Engineer: The target is coenzyme PQQ synthesis protein D from the Terrabacteria group: MKIKIKEGFLLRKVAGDHVVVPVGEAGKVFHGMIRLNDTGAFLWEQCRKETTKEQVLQAMAEKYEVDESVAADDLDRFLQQLRNAEILEETNE

The starting antibody Fv is: VH: EVQLVQSGAEVKKPGASVKVSCKASGYTFTDYSIHWVRQAPGQGLEWIGGINPFLEMIYYRRKFQGRVTMTADTSTSTVYMELSSLRSEDTAVYYCARVLYSAGGPRPILAYWGQGTLVTVSS VL: DVQVTQSPSSLSASVGDRVTITCRSSQSLLRSNGKNYLSWYLHKPGKAPQLLIYDASTRASGVPDRFSGSGSGTDFTLTISSLQPEDFATYYCLQNRELPPTFGQGTKVEIK

A model of the two together, with the target as the first chain:
Amino acid sequence: MKIKIKEGFLLRKVAGDHVVVPVGEAGKVFHGMIRLNDTGAFLWEQCRKETTKEQVLQAMAEKYEVDESVAADDLDRFLQQLRNAEILEETNE
Amino acid sequence: EVQLVQSGAEVKKPGASVKVSCKASGYTFTDYSIHWVRQAPGQGLEWIGGINPFLEMIYYRRKFQGRVTMTADTSTSTVYMELSSLRSEDTAVYYCARVLYSAGGPRPILAYWGQGTLVTVSS
Amino acid sequence: DVQVTQSPSSLSASVGDRVTITCRSSQSLLRSNGKNYLSWYLHKPGKAPQLLIYDASTRASGVPDRFSGSGSGTDFTLTISSLQPEDFATYYCLQNRELPPTFGQGTKVEIK
């Protein structure tokens, strides 16, 4: 399973905050703004280009001192929020 | 039993900020998003935004860009909405509401509501 | 933004009457999963809003049988089959298909 954030959602740092700005076609269908904390911004950046859940988990392990099962649960919850917002692309390999 | 209890009424001057709290109980705090809706005098309901306490992912209406901040404190099961650069048209009753389904996103079904907080902005 | 418009803006009715409120959306609220992303809320002065109907036709827990929702696509109806004294309120529809979620302007129901 490969995952990627849809095109047109740009992550910017504004006054110390991580803000996702929908632009182009995404801005036509998503008329709101998203703000993320530091961990959310990290996970967002890992999913900006096509990746896998396993690769994101590896990146989390390298950045944080966190239990593997907690990291997997946190990632699943993050991905589900993106699915619910309809900004996550998922492709079977 | 799901309950949302909001902080008390506030009176503010234009240009100030207000921070409204919403204390949640009766469920697993991090499983559900809390959204904010306001009603100005003589007006209808207006959605402001929402926060998922997990990772503090915040969705908000574009018109509030630069003026709204939401945070969550998992140790007290409380969300906060702060609105800055207040104007007289920000005078309203502000409600917090929890979504019906877990892992919500920007598409809320607002099932459980707080009692409301009157914010008055006057000079 | 998706606009939702309610009709009428206000109405007066007697206890026992059948009341119908409509909500029209500027865009279809039907998604490929077969659900219409529209909900109805009741709001009394000095009280918090209360969820009545979601997904256009599903009654929320604890809501009396006299409340029903119908419609699909762009046209939706809330029906109160036999108006009770406690049903005096302003009613709002909310579309939650597109961000931002947007409310209709409200329909005030007055009991004669």

Analyst: All structures and binding effects here are computed predictions, not experimental measurements.

Engineer: The first round changes H:tyrosine 59 to histidine (H: and L: mark the heavy and light chains, each numbered sequentially; target residues have no prefix). This CDR-H2 tyrosine rests against Phe30, Ile34 and Ala85. Is it true that the substitution would impair recognition?

Analyst: True, predicted recognition is greatly impaired, and no reliable bound arrangement emerges. The smaller, more polar histidine probably covers this hydrophobic patch poorly.

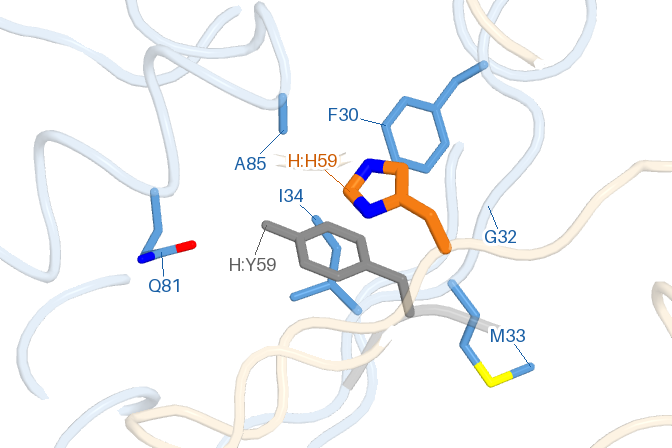
H:tyrosine 59 to histidine near Phe30, Ile34 and Ala85, with the old side chain gray, the new one orange and target residues blue. Only one of the repeated predictions is pictured each time, with dashes for its possible hydrogen bonds; only those that persist from model to model count as bonds in the text.

Engineer: Next come H:leucine 55 to tyrosine in CDR-H2, with H:alanine 103 to asparagine and H:glycine 105 to threonine in CDR-H3. The leucine touches Thr39 and Phe78, and its backbone hydrogen-bonds to Asn37. The alanine's backbone bonds to Asn84, which the glycine grazes. True or false: this variant binds less tightly.

Analyst: True, it is predicted to bind less tightly, and its placement is uncertain. Tyrosine may be too bulky beside Phe78, but any of the three could be responsible.

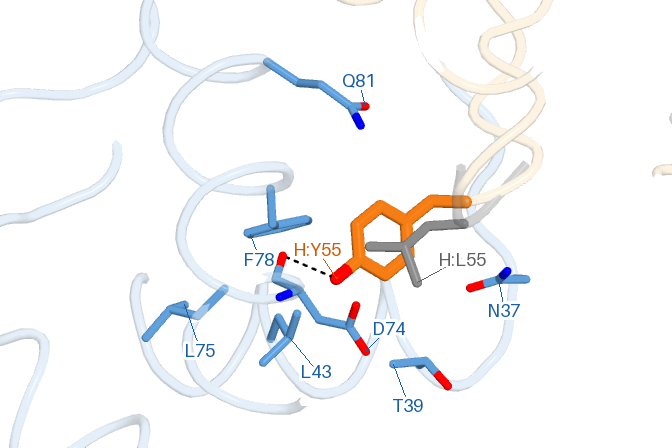
H:leucine 55 to tyrosine near Asn37, Thr39 and Phe78.

Engineer: Now H:phenylalanine 54 to aspartate accompanies H:tyrosine 59 to histidine. The CDR-H2 phenylalanine lies against Asp74 and Arg77, and the tyrosine covers the Ile34 patch. Favourable or unfavourable?

Analyst: Strongly unfavourable in the prediction, with no dependable pose. A carboxylate near Asp74 could be repelled, but histidine alone already causes a large loss, so the aspartate's share is unknown.

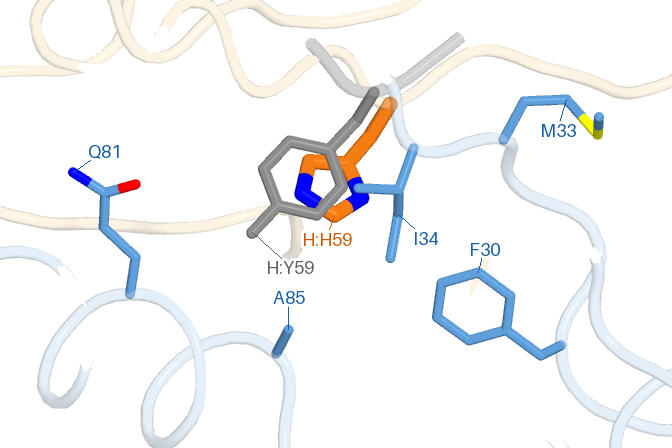
H:tyrosine 59 to histidine among Phe30, Met33, Ile34 and Ala85.

Engineer: In CDR-H2, H:Asn52 touches Gln81 and hydrogen-bonds to it. Is the interaction likely to be reinforced by changing H:asparagine 52 to valine?

Analyst: Yes, it is predicted to be reinforced, and this becomes the running best. Valine still touches Gln81, which now hydrogen-bonds to H:Tyr59. That tyrosine loses contact with Phe30, while H:Pro106 gains contact with Asn84. Giving up the asparagine's bond may cost little because Gln81 finds another partner.

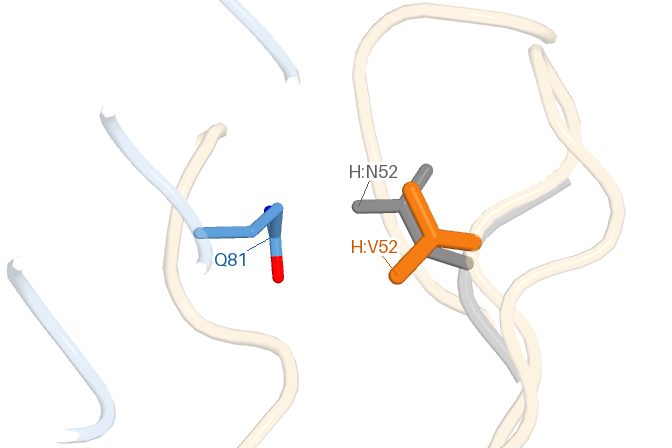
H:asparagine 52 to valine beside Gln81.

Engineer: Take H:aspartate 31 to lysine with H:glycine 105 to tyrosine. The CDR-H1 aspartate forms a salt bridge with Arg77, and the glycine now brushes Gln81. Would these hurt how the binder sticks?

Analyst: Yes, they are predicted to hurt badly, leaving no trustworthy contacts to inspect. Lysine would face a like charge, and tyrosine may crowd the loop, though the effects cannot be separated.

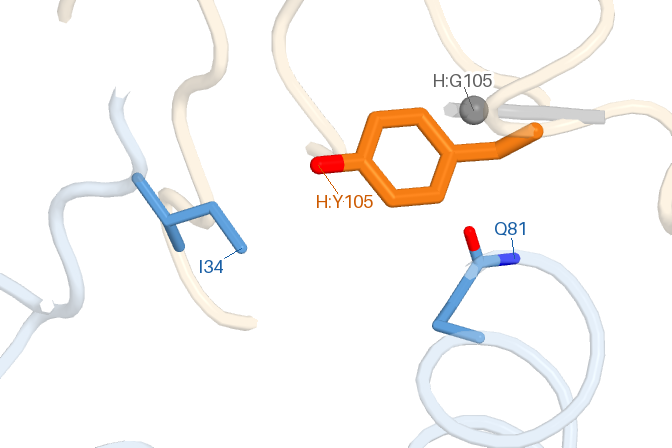
H:glycine 105 to tyrosine near Ile34 and Gln81.

Engineer: This round combines H:valine 52 to proline, H:glycine 105 to histidine and H:leucine 110 to methionine. The valine contacts Gln81, the glycine skims it, and the CDR-H3 leucine has no lasting target contact. Does the variant retain, exceed or fall short of the running best's binding?

Analyst: Its computed binding falls far short, without a settled pose. Proline restricts the backbone and histidine removes glycine's freedom, so either loop might be distorted.

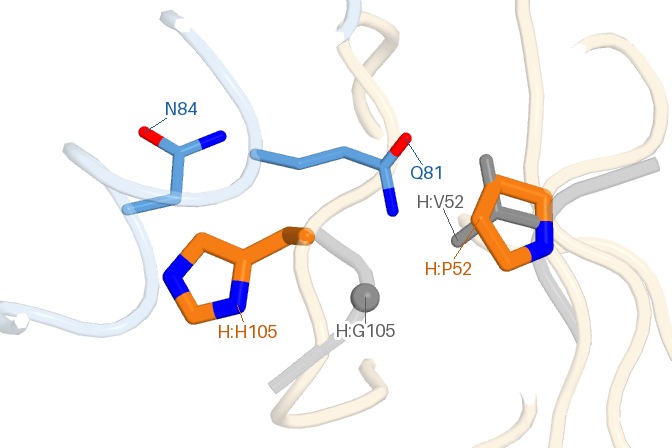
H:valine 52 to proline and H:glycine 105 to histidine near Gln81 and Asn84.

Engineer: Consider H:glycine 105 to histidine with H:proline 106 to threonine. The glycine just reaches Gln81, while the proline sits against Asn84 and Ala85. The pair would impair recognition: true?

Analyst: True, modelled recognition drops sharply, and the complex is poorly defined. This glycine and proline may shape a turn in CDR-H3. Every variant replacing H:Gly105 has lost ground, although none changes it alone.

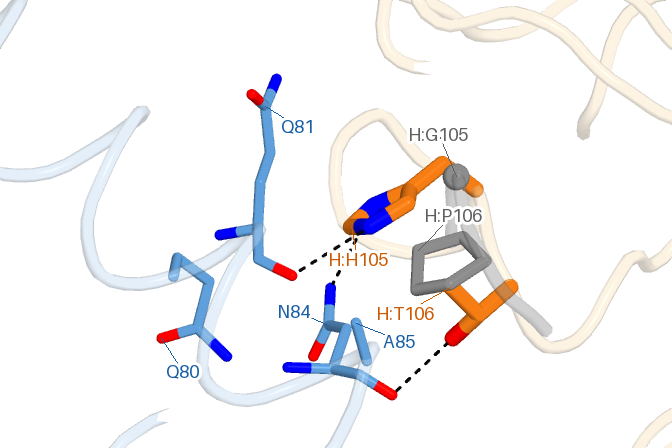
H:glycine 105 to histidine and H:proline 106 to threonine near Gln81, Asn84 and Ala85.

Engineer: Next are H:aspartate 31 to threonine and L:leucine 99 to tryptophan. The aspartate pairs with Arg77. The CDR-L3 leucine touches Phe30 and Gly32 and shares a backbone hydrogen bond with His31. True or false: this binds less tightly than the running best.

Analyst: True, predicted binding is weaker. Threonine makes no steady contact, and tryptophan touches Phe30, His31 and Gly32 without the backbone bond. His31 also loses L:Asp1 and L:Pro100. These losses plausibly outweigh a new contact between H:Gln65 and Met33 and a bond between the backbones of H:Leu55 and Asn37.

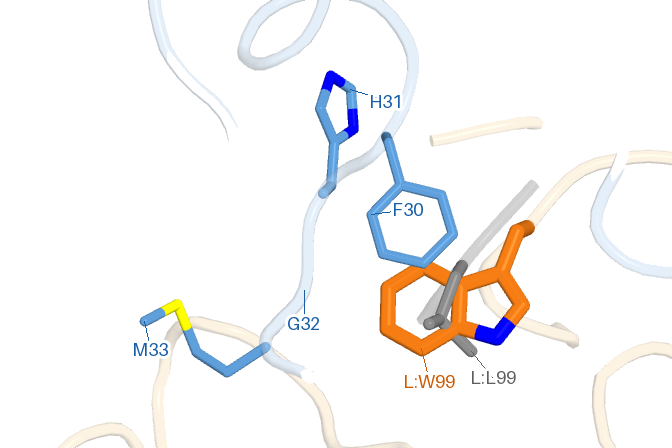
L:leucine 99 to tryptophan near Phe30, His31 and Gly32.

Engineer: In CDR-H2, H:Met57 nestles against Ile34, Leu36 and Gln81. Is H:methionine 57 to phenylalanine favourable or unfavourable?

Analyst: Unfavourable, by prediction. The ring keeps those neighbours and adds Phe78 and Leu82, but H:Thr69 loses its hydrogen bond to Arg35, and L:Arg31 stops leaning on Glu86. A rigid ring may shift the interface where flexible methionine adapts, so more local contact need not help.

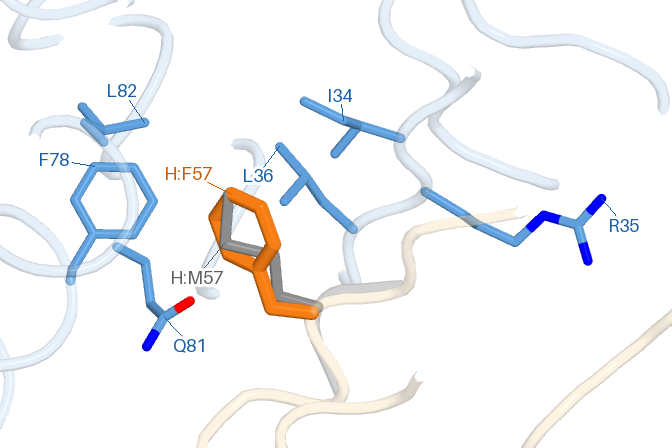
H:methionine 57 to phenylalanine among Ile34, Leu36, Phe78 and Leu82.

Engineer: Now take H:phenylalanine 54 to valine, H:leucine 55 to tyrosine and H:serine 102 to glycine. The phenylalanine meets Asp74, Arg77 and Phe78, the leucine meets Asn37, Thr39 and Phe78, and the CDR-H3 serine grazes Gln81. Is the interaction likely to be reinforced?

Analyst: No, it is expected to be severely undermined, and no clear pose forms. Valine probably cannot cover the ring's surface, and H:Tyr55 is again suspect, but neither is isolated.

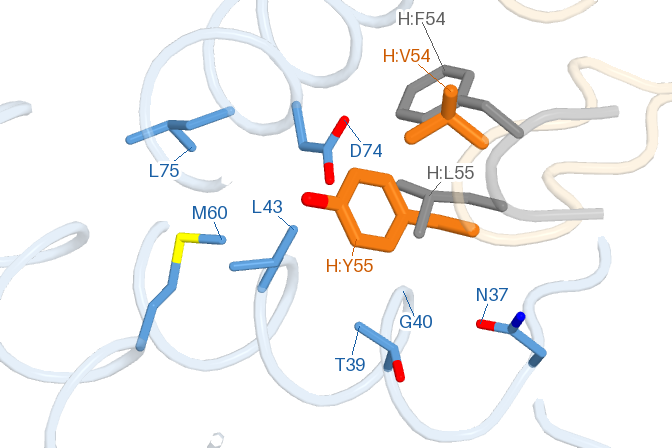
H:phenylalanine 54 to valine and H:leucine 55 to tyrosine near Asn37, Thr39 and Asp74.

Engineer: H:Val52 touches Gln81, and L:Pro100 in CDR-L3 touches His31. Would H:valine 52 to asparagine with L:proline 100 to glutamine hurt binding?

Analyst: Yes, it is predicted to hurt. Both positions keep their neighbours, and Ala85 gains contacts, but the hydrogen bonds from H:Thr69 to Arg35 and L:Asp1 to His31 disappear, as does the H:Pro106 contact with Asn84. Undoing the helpful valine could explain the decline, leaving glutamine's effect unclear.

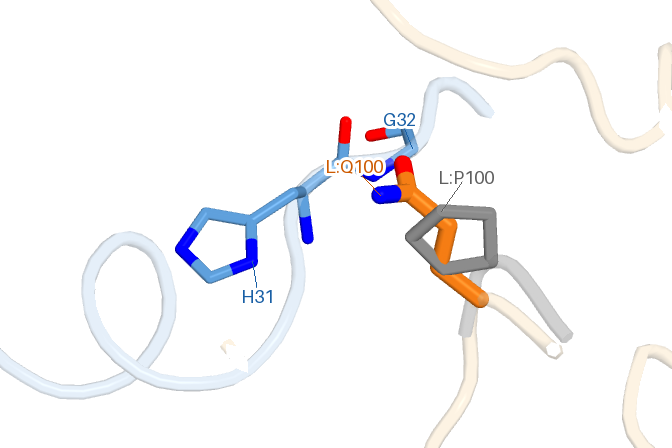
L:proline 100 to glutamine beside His31 and Gly32.

Engineer: This round brings H:leucine 55 to asparagine, H:glycine 104 to threonine and L:proline 100 to serine. The leucine contacts Asn37, Thr39 and Phe78, the CDR-H3 glycine brushes Asn84, and the proline meets His31. Does binding match, exceed or fall short of the running best?

Analyst: Predicted binding far exceeds it, so all three enter the running best. H:Asn55 keeps the backbone bond to Asn37 and trades leucine's packing for a hydrogen bond to Gln81. Gln81 loses its H:Val52 contact and H:Tyr59 bond, and Arg35 loses its H:Thr69 bond. Threonine and serine touch what their predecessors did. These contacts do not readily explain so large a gain.

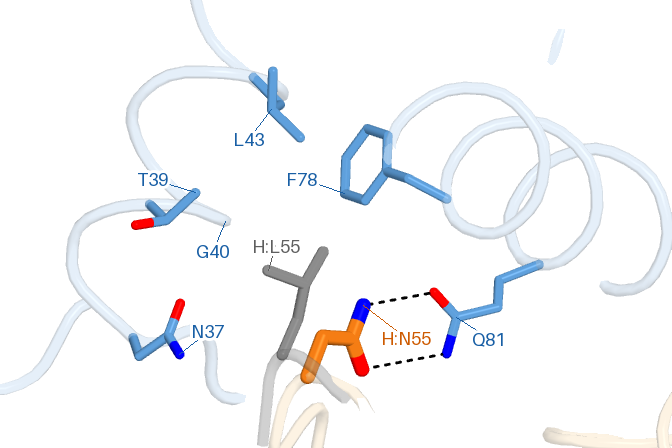
H:leucine 55 to asparagine near Asn37, Phe78 and Gln81.

Engineer: H:Asn55 now bonds to Asn37 and Gln81, while H:Thr104 hardly reaches Asn84. Changing H:asparagine 55 to isoleucine and H:threonine 104 to glycine would impair recognition: true?

Analyst: Not true; predicted recognition stays about steady, and the running best is kept. Isoleucine retains the Asn37 backbone bond and touches Gly40, while Gln81 returns to H:Val52 and H:Tyr59. Neither asparagine nor threonine seems essential, so the previous gain may come from L:Ser100 or from replacing the leucine.

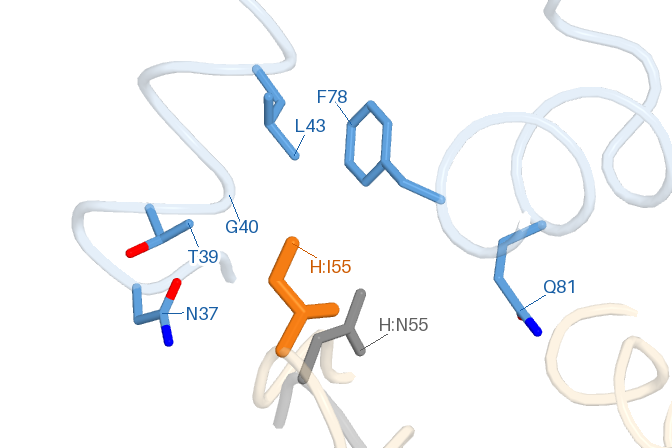
H:asparagine 55 to isoleucine near Asn37, Gly40 and Gln81.

Engineer: Consider H:isoleucine 58 to leucine with H:tyrosine 59 to aspartate. The CDR-H2 isoleucine lies against Arg35, their backbones hydrogen-bonded, and the tyrosine covers Ile34. True or false: this variant binds less tightly.

Analyst: True, much less tightly in the prediction, with no convincing pose. A charge against Ile34 is probably costly, consistent with histidine's result there. Leucine may also suit strand pairing less well than isoleucine.

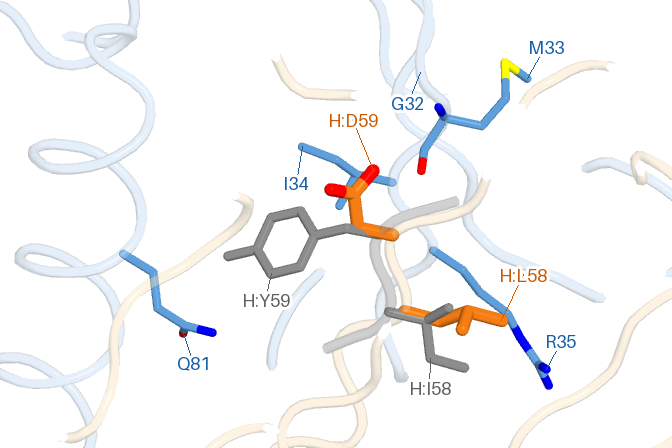
H:isoleucine 58 to leucine and H:tyrosine 59 to aspartate near Met33, Ile34 and Arg35.

Engineer: Take H:arginine 107 to threonine with L:leucine 99 to valine. The CDR-H3 arginine forms a salt bridge with Glu86 and bonds to Asn84's backbone. The leucine now touches Phe30 and Ala85. Favourable or unfavourable?

Analyst: Favourable, as computed, and both join the running best. Threonine only skims Asn84, but L:Arg31 in CDR-L1 picks up the bond to that backbone and still pairs with Glu86, perhaps making H:Arg107 dispensable. Valine keeps leucine's neighbours and adds Gly32. Either substitution could supply the gain.

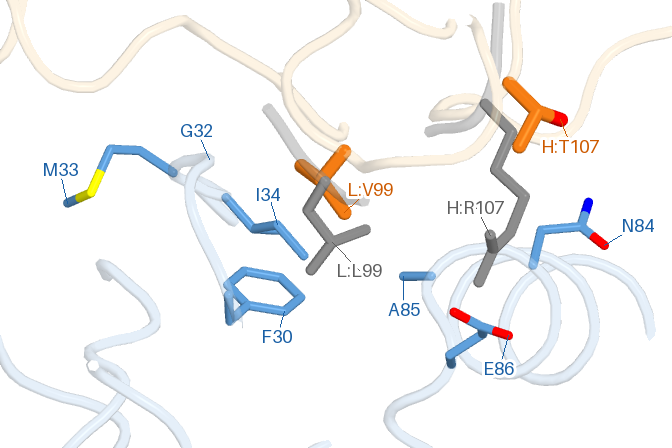
H:arginine 107 to threonine and L:leucine 99 to valine near Phe30, Asn84, Ala85 and Glu86.

Engineer: Which design comes out best overall?

Analyst: The one carrying H:Val52, H:Asn55, H:Thr104, H:Thr107, L:Val99 and L:Ser100. It has a confidently modelled interface and is predicted to bind far better than the start: VH: EVQLVQSGAEVKKPGASVKVSCKASGYTFTDYSIHWVRQAPGQGLEWIGGIVPFNEMIYYRRKFQGRVTMTADTSTSTVYMELSSLRSEDTAVYYCARVLYSATGPTPILAYWGQGTLVTVSS VL: DVQVTQSPSSLSASVGDRVTITCRSSQSLLRSNGKNYLSWYLHKPGKAPQLLIYDASTRASGVPDRFSGSGSGTDFTLTISSLQPEDFATYYCLQNREVSPTFGQGTKVEIK

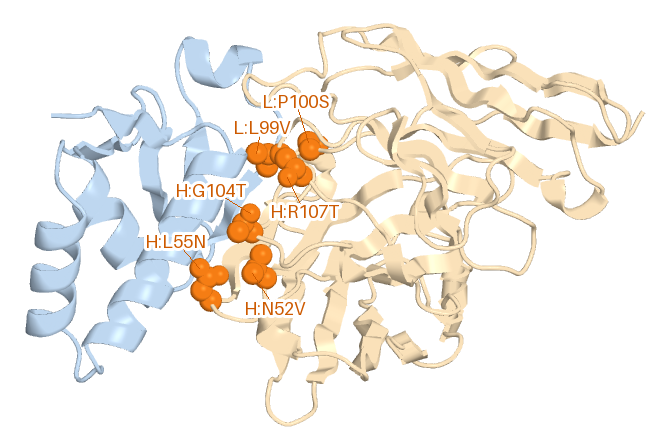
The whole final complex, with the target pale blue, the binder pale orange and side chains that differ from the start as orange spheres.

Engineer: What does this target want from a binder?

Analyst: The predictions favour backbone pairing of H:Ile58 and H:Tyr60 with the target strand at Arg35 and Met33. Alongside it, they favour tyrosine at H:59 over Ile34, flexible methionine at H:57 against Leu36, and valine at H:52. Asparagine or isoleucine can serve at H:55. The best design also keeps aromatic H:Phe54 and acidic H:Asp31 at Arg77, offers L:Arg31 and L:Arg97 to Glu86, and has compact side chains at L:99 and L:100.

They most directly disfavour histidine at H:59 and phenylalanine at H:57. Less certainly, because the evidence comes from combined substitutions, they argue against aspartate at H:59, tyrosine at H:55, tryptophan at L:99, and replacing H:Asp31, H:Phe54, H:Gly105 or H:Pro106.